Engineer: The target is a protein-tyrosine-phosphatase from unclassified Elusimicrobiota: MKILFVCTGNTCRSVMAEGFLRKLKNVHSADWLDIKSCGTGATPGLKVPKIVLKIILDEGVDLSDHISTPVNKLIAGVSDYIFTMEEHHKNEIIRRYPELKDRVYLLKEFAINRKLDEPDVADPIGQPDEVYLQAAAEIKGLVEKLFTIIDKKRLEQ

The starting nanobody, numbered sequentially, is: QVQLQESGGGLVQPGGSLRLSCAASGRTSNALSMSWFRQAPGKEREFVATAYTIRGSTFYADSVQGRFTVSRDNAKNTVYLQMNSLKPEDTAVYYCAIVVVEDDGDPTFYWGQGTQVTVSS

Here is the predicted structure of the unmutated complex.
């Protein structure tokens, strides 16, 4: 099962989500998972901010070699599930790759399993460290729910 | 395609300031981000700052955080880099870059020619 997390820059939120799911993959020996992240507006070759690397390293996952990657038809097209942080990320992927519309989900709505009035995971970029920690805590909880859902779906196949 | 024109480089003393500009022309309507990179002699090109089109968010390398400010004028398709408290270590060729979505939906990156910044006594 190929999972793709999407934000704007691929330096913060999508990297956090990748890190938290990699933690769960390791803990549960979920070798059936292949996890990647990208950004709708990502500049290629950016390193992850130190605060994000520290948050994920505290989970036992080292993403220090991660390089920001823009979304493209190859990485999106091979993905079984595409999870976006914000509605405009979802809309942008569907606009570029309309054939993928049934694979693209808002992370928050998918994890909670209902429509939401505020479906976006807020962008911490440019904010104080406590905003990064709040975003990380929210994404961690969403990814834990996500893992339970996709693990059940995998067993039903 | 997309053409990038950097300007505003020069010689400045330590502690001084410079403002770089990069004007984008051509097919820029689908621009997603504009960025600054730099390359010192004998070193790899490194990221400096980016300004995203959506929500006007910005992102900086640790080495320039708090000293440099990136901004955009979307109407002019121009990105700026305000460089304050300049150090000799900031001496490099500064390159502008843009991410544009092509007709096939895939991103393409365009680079400018670069502008020299020299911080020296």
């Amino acid at each position: 099962m190929k999972i793709l997390f999407v934000c704007t820059g691929n330096t913060c939120r999508s990297v956090m989500a990748e890190g938290f799911l990699r933690k769960l993959k390791n803990v549960h020996s979920a070798d059936w998972l292949d996890i990647k992240s990208c950004g709708t507006g990502a500049t290629p070759g950016l390193k992850v901010p130190k605060i994000v690397l520290k948050i994920i390293l505290d989970e036992g996952v080292d993403l220090s070699d991660h390089i920001s990657t823009p979304v493209n038809k190859l990485i999106a097209g091979v993905s079984d599930y595409i999870f976006t942080m914000e509605e405009h990320h979802k809309n942008e992927i569907i606009r570029r790759y309309p054939e993928l519309k049934d694979r693209v989900y808002l992370l928050k709505e998918f994890a909670i399993n209902r429509k939401l009035d505020e479906p976006d995971v807020a962008d911490p970029i440019g904010q104080p460290d406590e905003v990064y920690l709040q975003a990380a805590a929210e994404i961690k909880g969403l990814v834990e729910k996500l893992f339970t859902i996709i693990d059940k779906k995998r067993l039903e196949q | 395609q997309v053409q990038l024109q950097e300007s505003g480089g020069g010689l400045v003393q330590p502690g001084g300031s410079l403002r770089l500009s990069c004007a984008a022309s051509g097919r820029t309507s689908n621009a997603l981000s504009m960025s600054w990179f730099r390359q010192a002699p004998g070193k790899e090109r490194e990221f400096v700052a980016t300004a995203y089109t959506i929500r006007g968010s910005t992102f900086y390398a640790d080495s320039v955080q708090g000293r440099f400010t990136v901004s955009r004028d979307n109407a002019k398709n121009t990105v700026y880099l305000q460089m304050n408290s300049l150090k000799p270590e900031d001496t490099a060729v500064y390159y502008c870059a843009i991410v544009v979505v092509e007709d096939d939906g895939d991103p393409t990156f365009y680079w400018g020619q670069g502008t020299q910044v020299t911080v020296s006594s």

Analyst: Every structure and effect on binding here is computed by a prediction model rather than measured.

Engineer: Does swapping the binder's V to L at position 101, D to E at 106 and P to V at 107 strengthen binding?

Analyst: No, predicted binding is far weaker. The original CDR3 residues meet target R96, P70, N72, K73 and Y97. The variant has no reliable pose, so which contacts suffer is unclear.

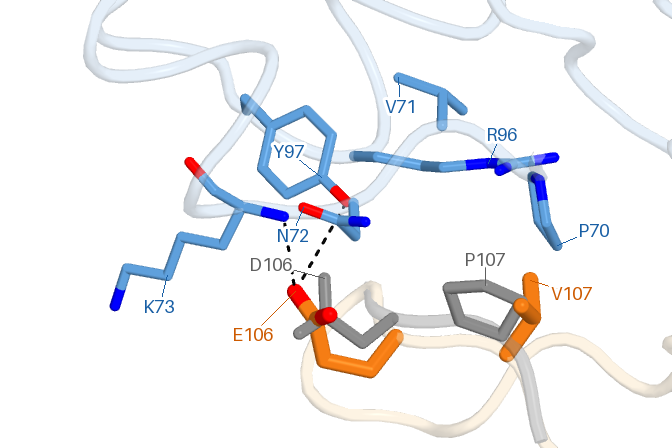
D to E at 106 and P to V at 107 (old gray, new orange) near target P70, K73 and Y97 (blue). These views use one predicted model apiece and draw its polar contacts as dashes; the discussion ignores those that don't recur across predictions.

Engineer: Do T to D at position 50, T to V at 58, V to A at 99 and F to Y at 109 improve or worsen binding?

Analyst: They worsen predicted binding greatly, leaving the placement uncertain. Binder F109 originally rests against target T43 and P44, while binder T50 grazes target T43 and L46. Aspartate may be costly in that uncharged patch.

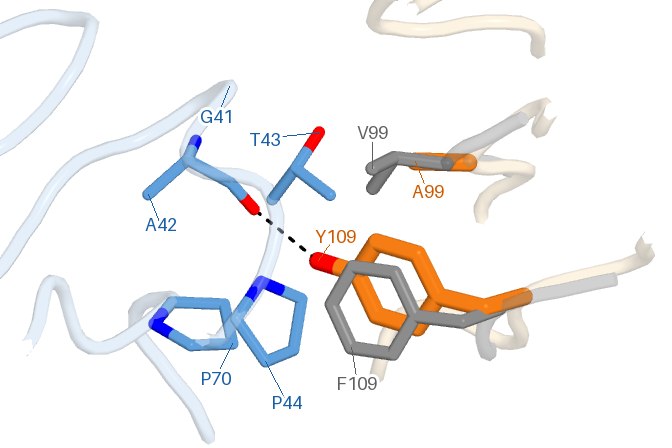
F to Y at 109 and V to A at 99 near target A42, T43 and P44.

Engineer: Would M to S at position 34, R to N at 55, V to N at 99 and F to M at 109 be a step backward?

Analyst: No, a predicted step forward, making this the current lead. Binder N99 hydrogen-bonds to the backbone of target A42, which valine's side chain cannot do, and binder M109 keeps target P44. That bond may help offset losing the salt bridges from binder R55 to target E86 and D120, though no swap is isolated.

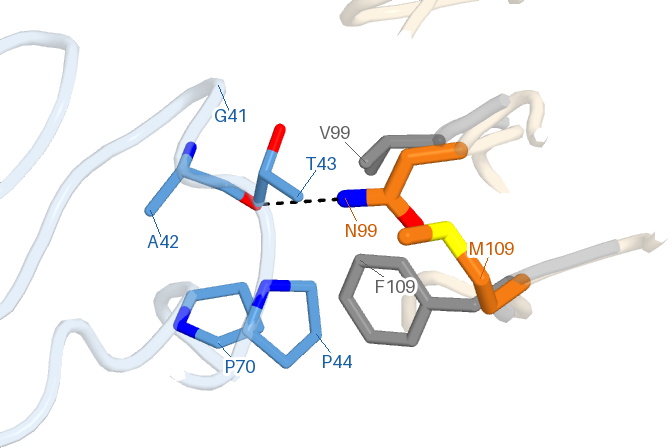
F to M at 109 and V to N at 99 near target A42 and P44.

Engineer: Do S to L at position 57, D to S at 104 and G to Y at 105 improve complementarity?

Analyst: No, modelled binding worsens. Leucine gains packing against target D123, but CDR3 loses its salt bridge to target K73 and its backbone hydrogen bonds to target R96 and Y97. Those bonds may need glycine's flexibility.

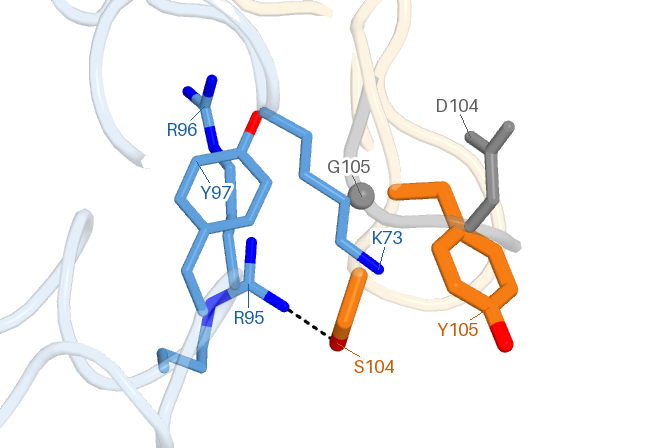
G to Y at 105 and D to S at 104 near target K73, R96 and Y97.

Engineer: Is the binder stronger with I to L at position 54, F to M at 59, D to Y at 104 and D to P at 106?

Analyst: No, it is predicted to be much weaker, with no dependable pose. In the current lead, F59 nestles among target T11, L46, P49 and I125. Losing that ring, or the aspartates' bonds to target K73, could be responsible.

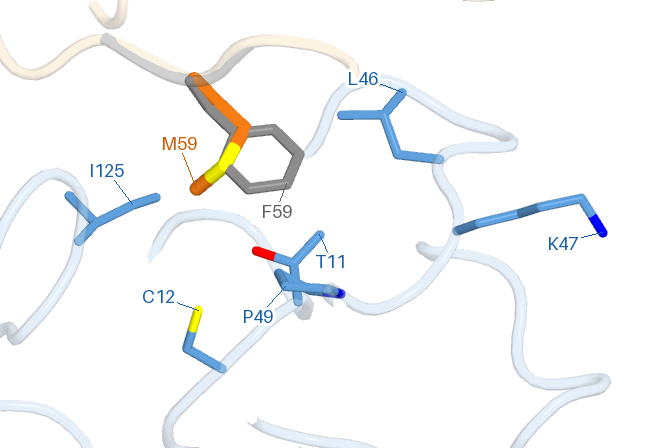
F to M at 59, overlaid on the earlier pose, near target L46, P49 and I125.

Engineer: Do L to Y at position 32, Y to R at 52, N to L at 55 and S to D at 57 help or hurt?

Analyst: They hurt badly in the prediction, and docking becomes uncertain. Binder Y52 normally lies against target T8, G9 and G41, and binder L32 also meets that last glycine. Such exposed backbone may suit a flat ring better than a flexible, charged arginine.

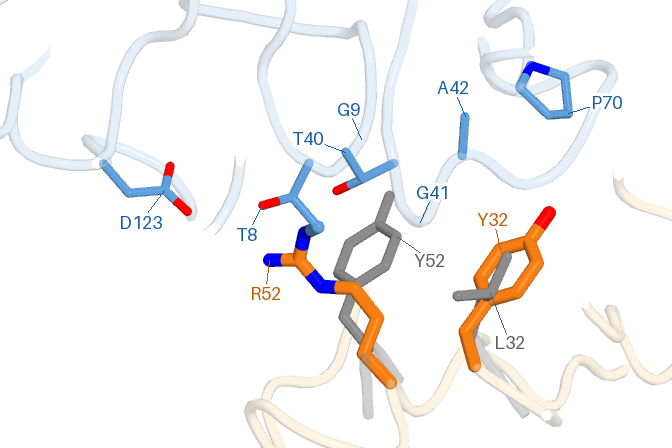
Y to R at 52 and L to Y at 32 near target T8, G9 and G41.

Engineer: Would N to L at position 99 and D to Y at 106 be a setback?

Analyst: Yes, a large predicted one, and the binder sits differently. Leucine now contacts target P44 and T69, while tyrosine only brushes target K36. The lost hydrogen bonds to target A42, K73 and Y97 probably help orient CDR3.

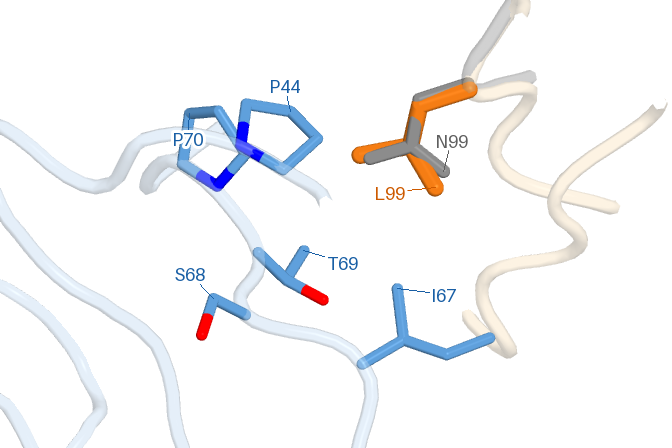
N to L at 99, with the old binder overlaid on the new pose, near target P44 and T69.

Engineer: Do Y to F at position 52, N to T at 99 and M to W at 109 improve the fit?

Analyst: No, computed binding drops sharply, without a trustworthy pose. Binder position 52 loses its hydroxyl, threonine may not reach target A42, and tryptophan may crowd target P44.

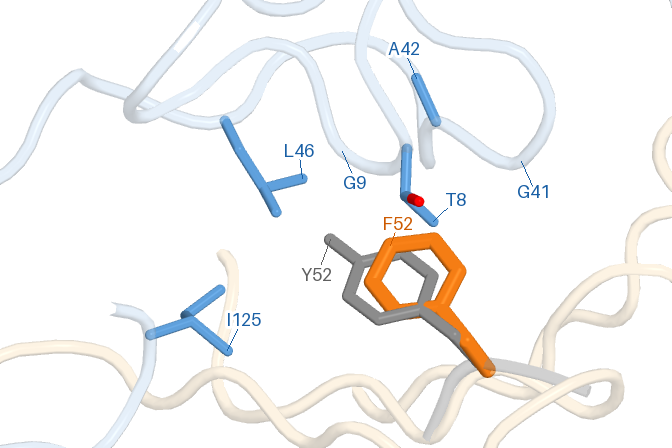
Y to F at 52, overlaid on the earlier pose, near target T8, G9 and G41.

Engineer: Is binding stronger with Y to F at position 52, N to V at 99, V to P at 101 and P to D at 107?

Analyst: No, it is expected to be far weaker, and no clear pose emerges. The variant removes the amide that bonds to target A42 and puts a charge where proline meets target P70. Either could matter, as could the missing tyrosine hydroxyl.

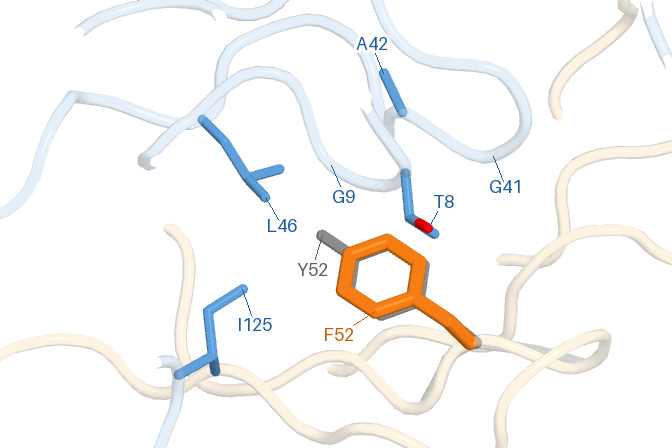
Y to F at 52 near target T8, G9 and G41.

Engineer: Do N to G at position 30, N to G at 55 and V to P at 101 improve or worsen binding?

Analyst: They improve predicted binding, and this becomes the current lead. Neither glycine has a steady target contact, and proline only skims target R95 and R96. Binder L32 also loses its packing with target G41, and binder S33 its bond to target T43, so the contacts don't explain the gain.

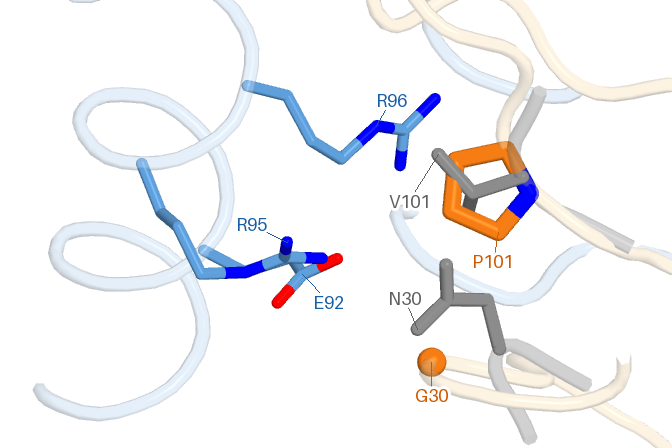
V to P at 101 and N to G at 30, with target E92, R95 and R96.

Engineer: Would Y to M at position 52 and I to R at 54 be a step backward?

Analyst: Yes, modelled binding is far worse, with the pose unresolved. Flexible side chains replace the ring against target T8, G9 and G41 and the isoleucine against target H88, plausibly loosening CDR2's fit.

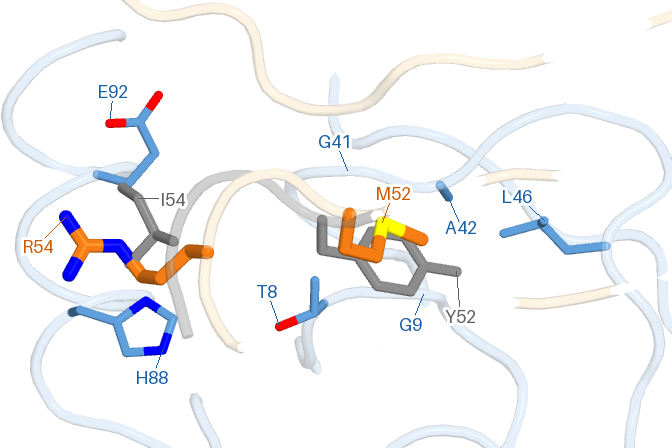
Y to M at 52 and I to R at 54 near target G9, G41 and H88.

Engineer: Do S to L at position 35, Y to V at 52 and D to T at 104 improve complementarity?

Analyst: No, predicted binding falls steeply, and the binder cannot be placed reliably. Leucine cannot reproduce serine's hydrogen bond to target T43, and valine is probably too short to cover target G9 and G41.

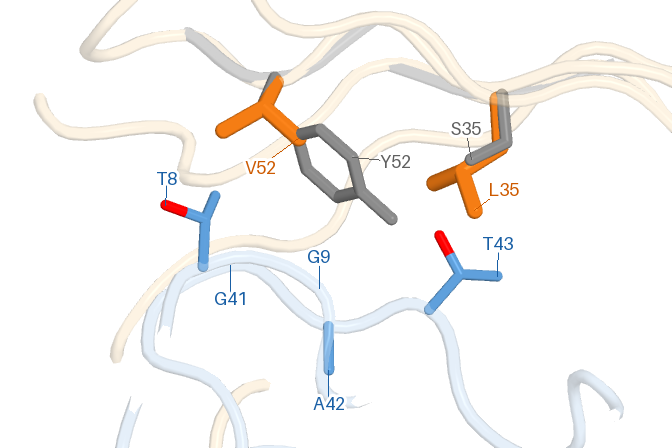
Y to V at 52 and S to L at 35, overlaid on the earlier pose, near target G41 and T43.

Engineer: Do I to N at position 54, T to Y at 58, D to Q at 106 and P to L at 107 make a stronger binder?

Analyst: No, a much weaker one by prediction, with no settled pose. The swaps may disturb packing against target H88 and P70, along with the aspartate's bonds to target K73 and Y97.

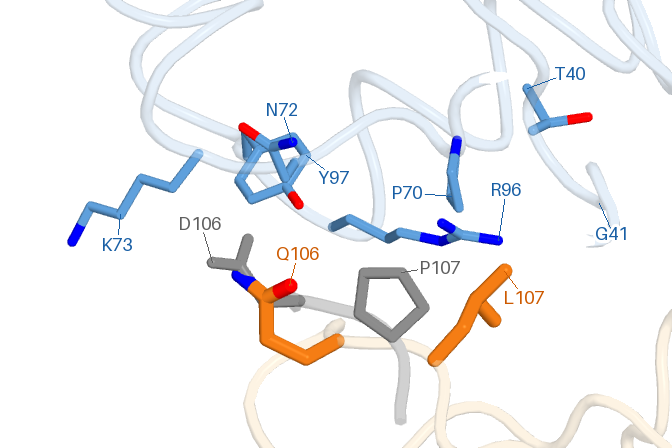
P to L at 107 and D to Q at 106 near target P70, K73 and Y97.

Engineer: Can you tell me whether I to R at position 54 and P to D at 107 improve or worsen binding to the target?

Analyst: They worsen predicted binding greatly, and no convincing pose appears. Both put charges in place of nonpolar contacts, at target H88 and P70 respectively. Losing proline may also slacken CDR3.

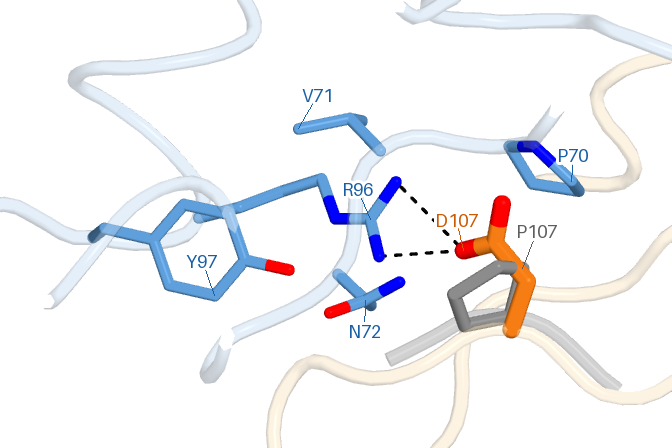
P to D at 107 near target P70 and N72.

Engineer: Would I to R at position 54, F to Y at 59 and D to E at 106 set the binder back?

Analyst: Yes, predicted binding worsens. Yet arginine keeps target H88, glutamate keeps the bonds to target K73 and Y97, and tyrosine adds one to the backbone of target K47. The contacts don't account for the decline, and an extra hydrogen bond is no guarantee of improvement.

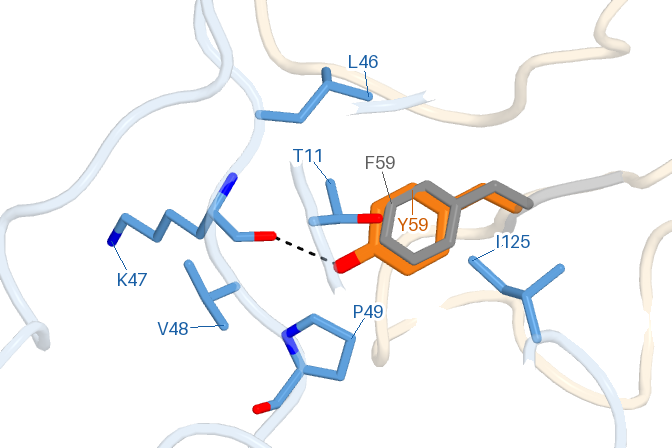
F to Y at 59 near target L46, K47 and P49.

Engineer: Do T to V at position 53 and T to G at 58 improve the fit?

Analyst: Yes, computed binding improves, making this the current lead. Binder position 53 still has no steady partner, and 58 still only grazes target I125. The contacts offer no explanation, though CDR2 might adopt its bound shape more easily.

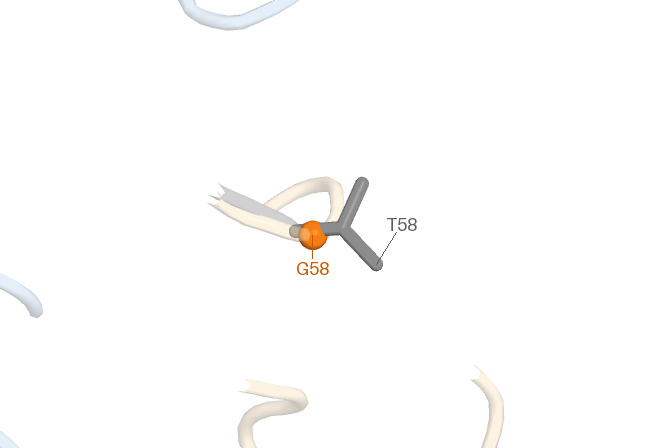
T to G at 58, with no target residue close enough to draw.

Engineer: Is the variant with Y to T at position 52, D to Q at 104 and G to M at 105 stronger?

Analyst: No, it is predicted to be far weaker, and its placement is doubtful. It gives up both the ring against target T8, G9 and G41 and the glycine whose backbone bonds to target R96 and Y97. Either loss could contribute.

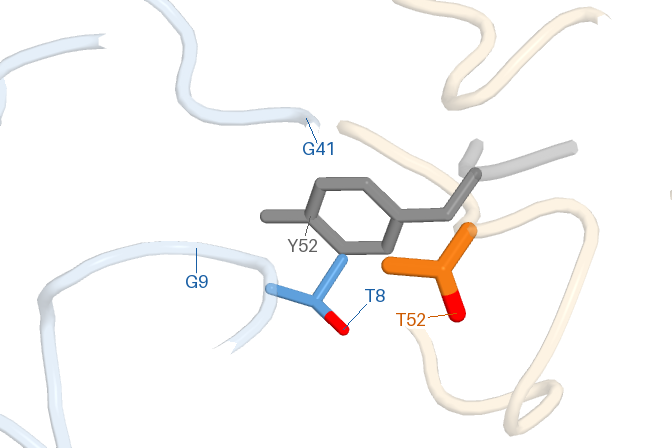
Y to T at 52 near target T8, G9 and G41.

Engineer: Which design is best overall?

Analyst: The current lead, which has a confidently modelled interface and far better predicted binding than the start. It carries G30, S34, V53, G55, G58, N99, P101 and M109: QVQLQESGGGLVQPGGSLRLSCAASGRTSGALSSSWFRQAPGKEREFVATAYVIGGSGFYADSVQGRFTVSRDNAKNTVYLQMNSLKPEDTAVYYCAINVPEDDGDPTMYWGQGTQVTVSS

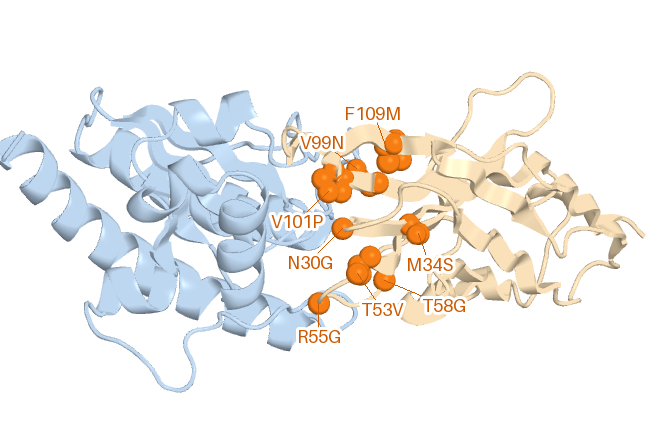
The final complex, with the target pale blue, the binder pale orange and side chains that differ from the start as orange spheres.

Engineer: What does this target want from a binder?

Analyst: The predictions favor a CDR2 with tyrosine at 52 against target T8, G9 and G41, isoleucine at 54 against target H88, and phenylalanine at 59 among target T11, L46, P49 and I125. The target loop from G41 to L46 takes hydrogen bonds from the binder's small polar S33, S35, T50 and N99, and nonpolar packing from binder F37, F47 and M109. In CDR3, the predictions favor glycine at 105 for backbone bonds, aspartate at 106 for target K73 and Y97, and proline at 107 against target P70.

They disfavor variants that replace binder Y52, I54, F59 or residues 105 to 107, even conservatively, although swaps always come in groups, so individual blame is an inference. The predicted gains come from variants that keep this core and mostly alter residues with little target contact.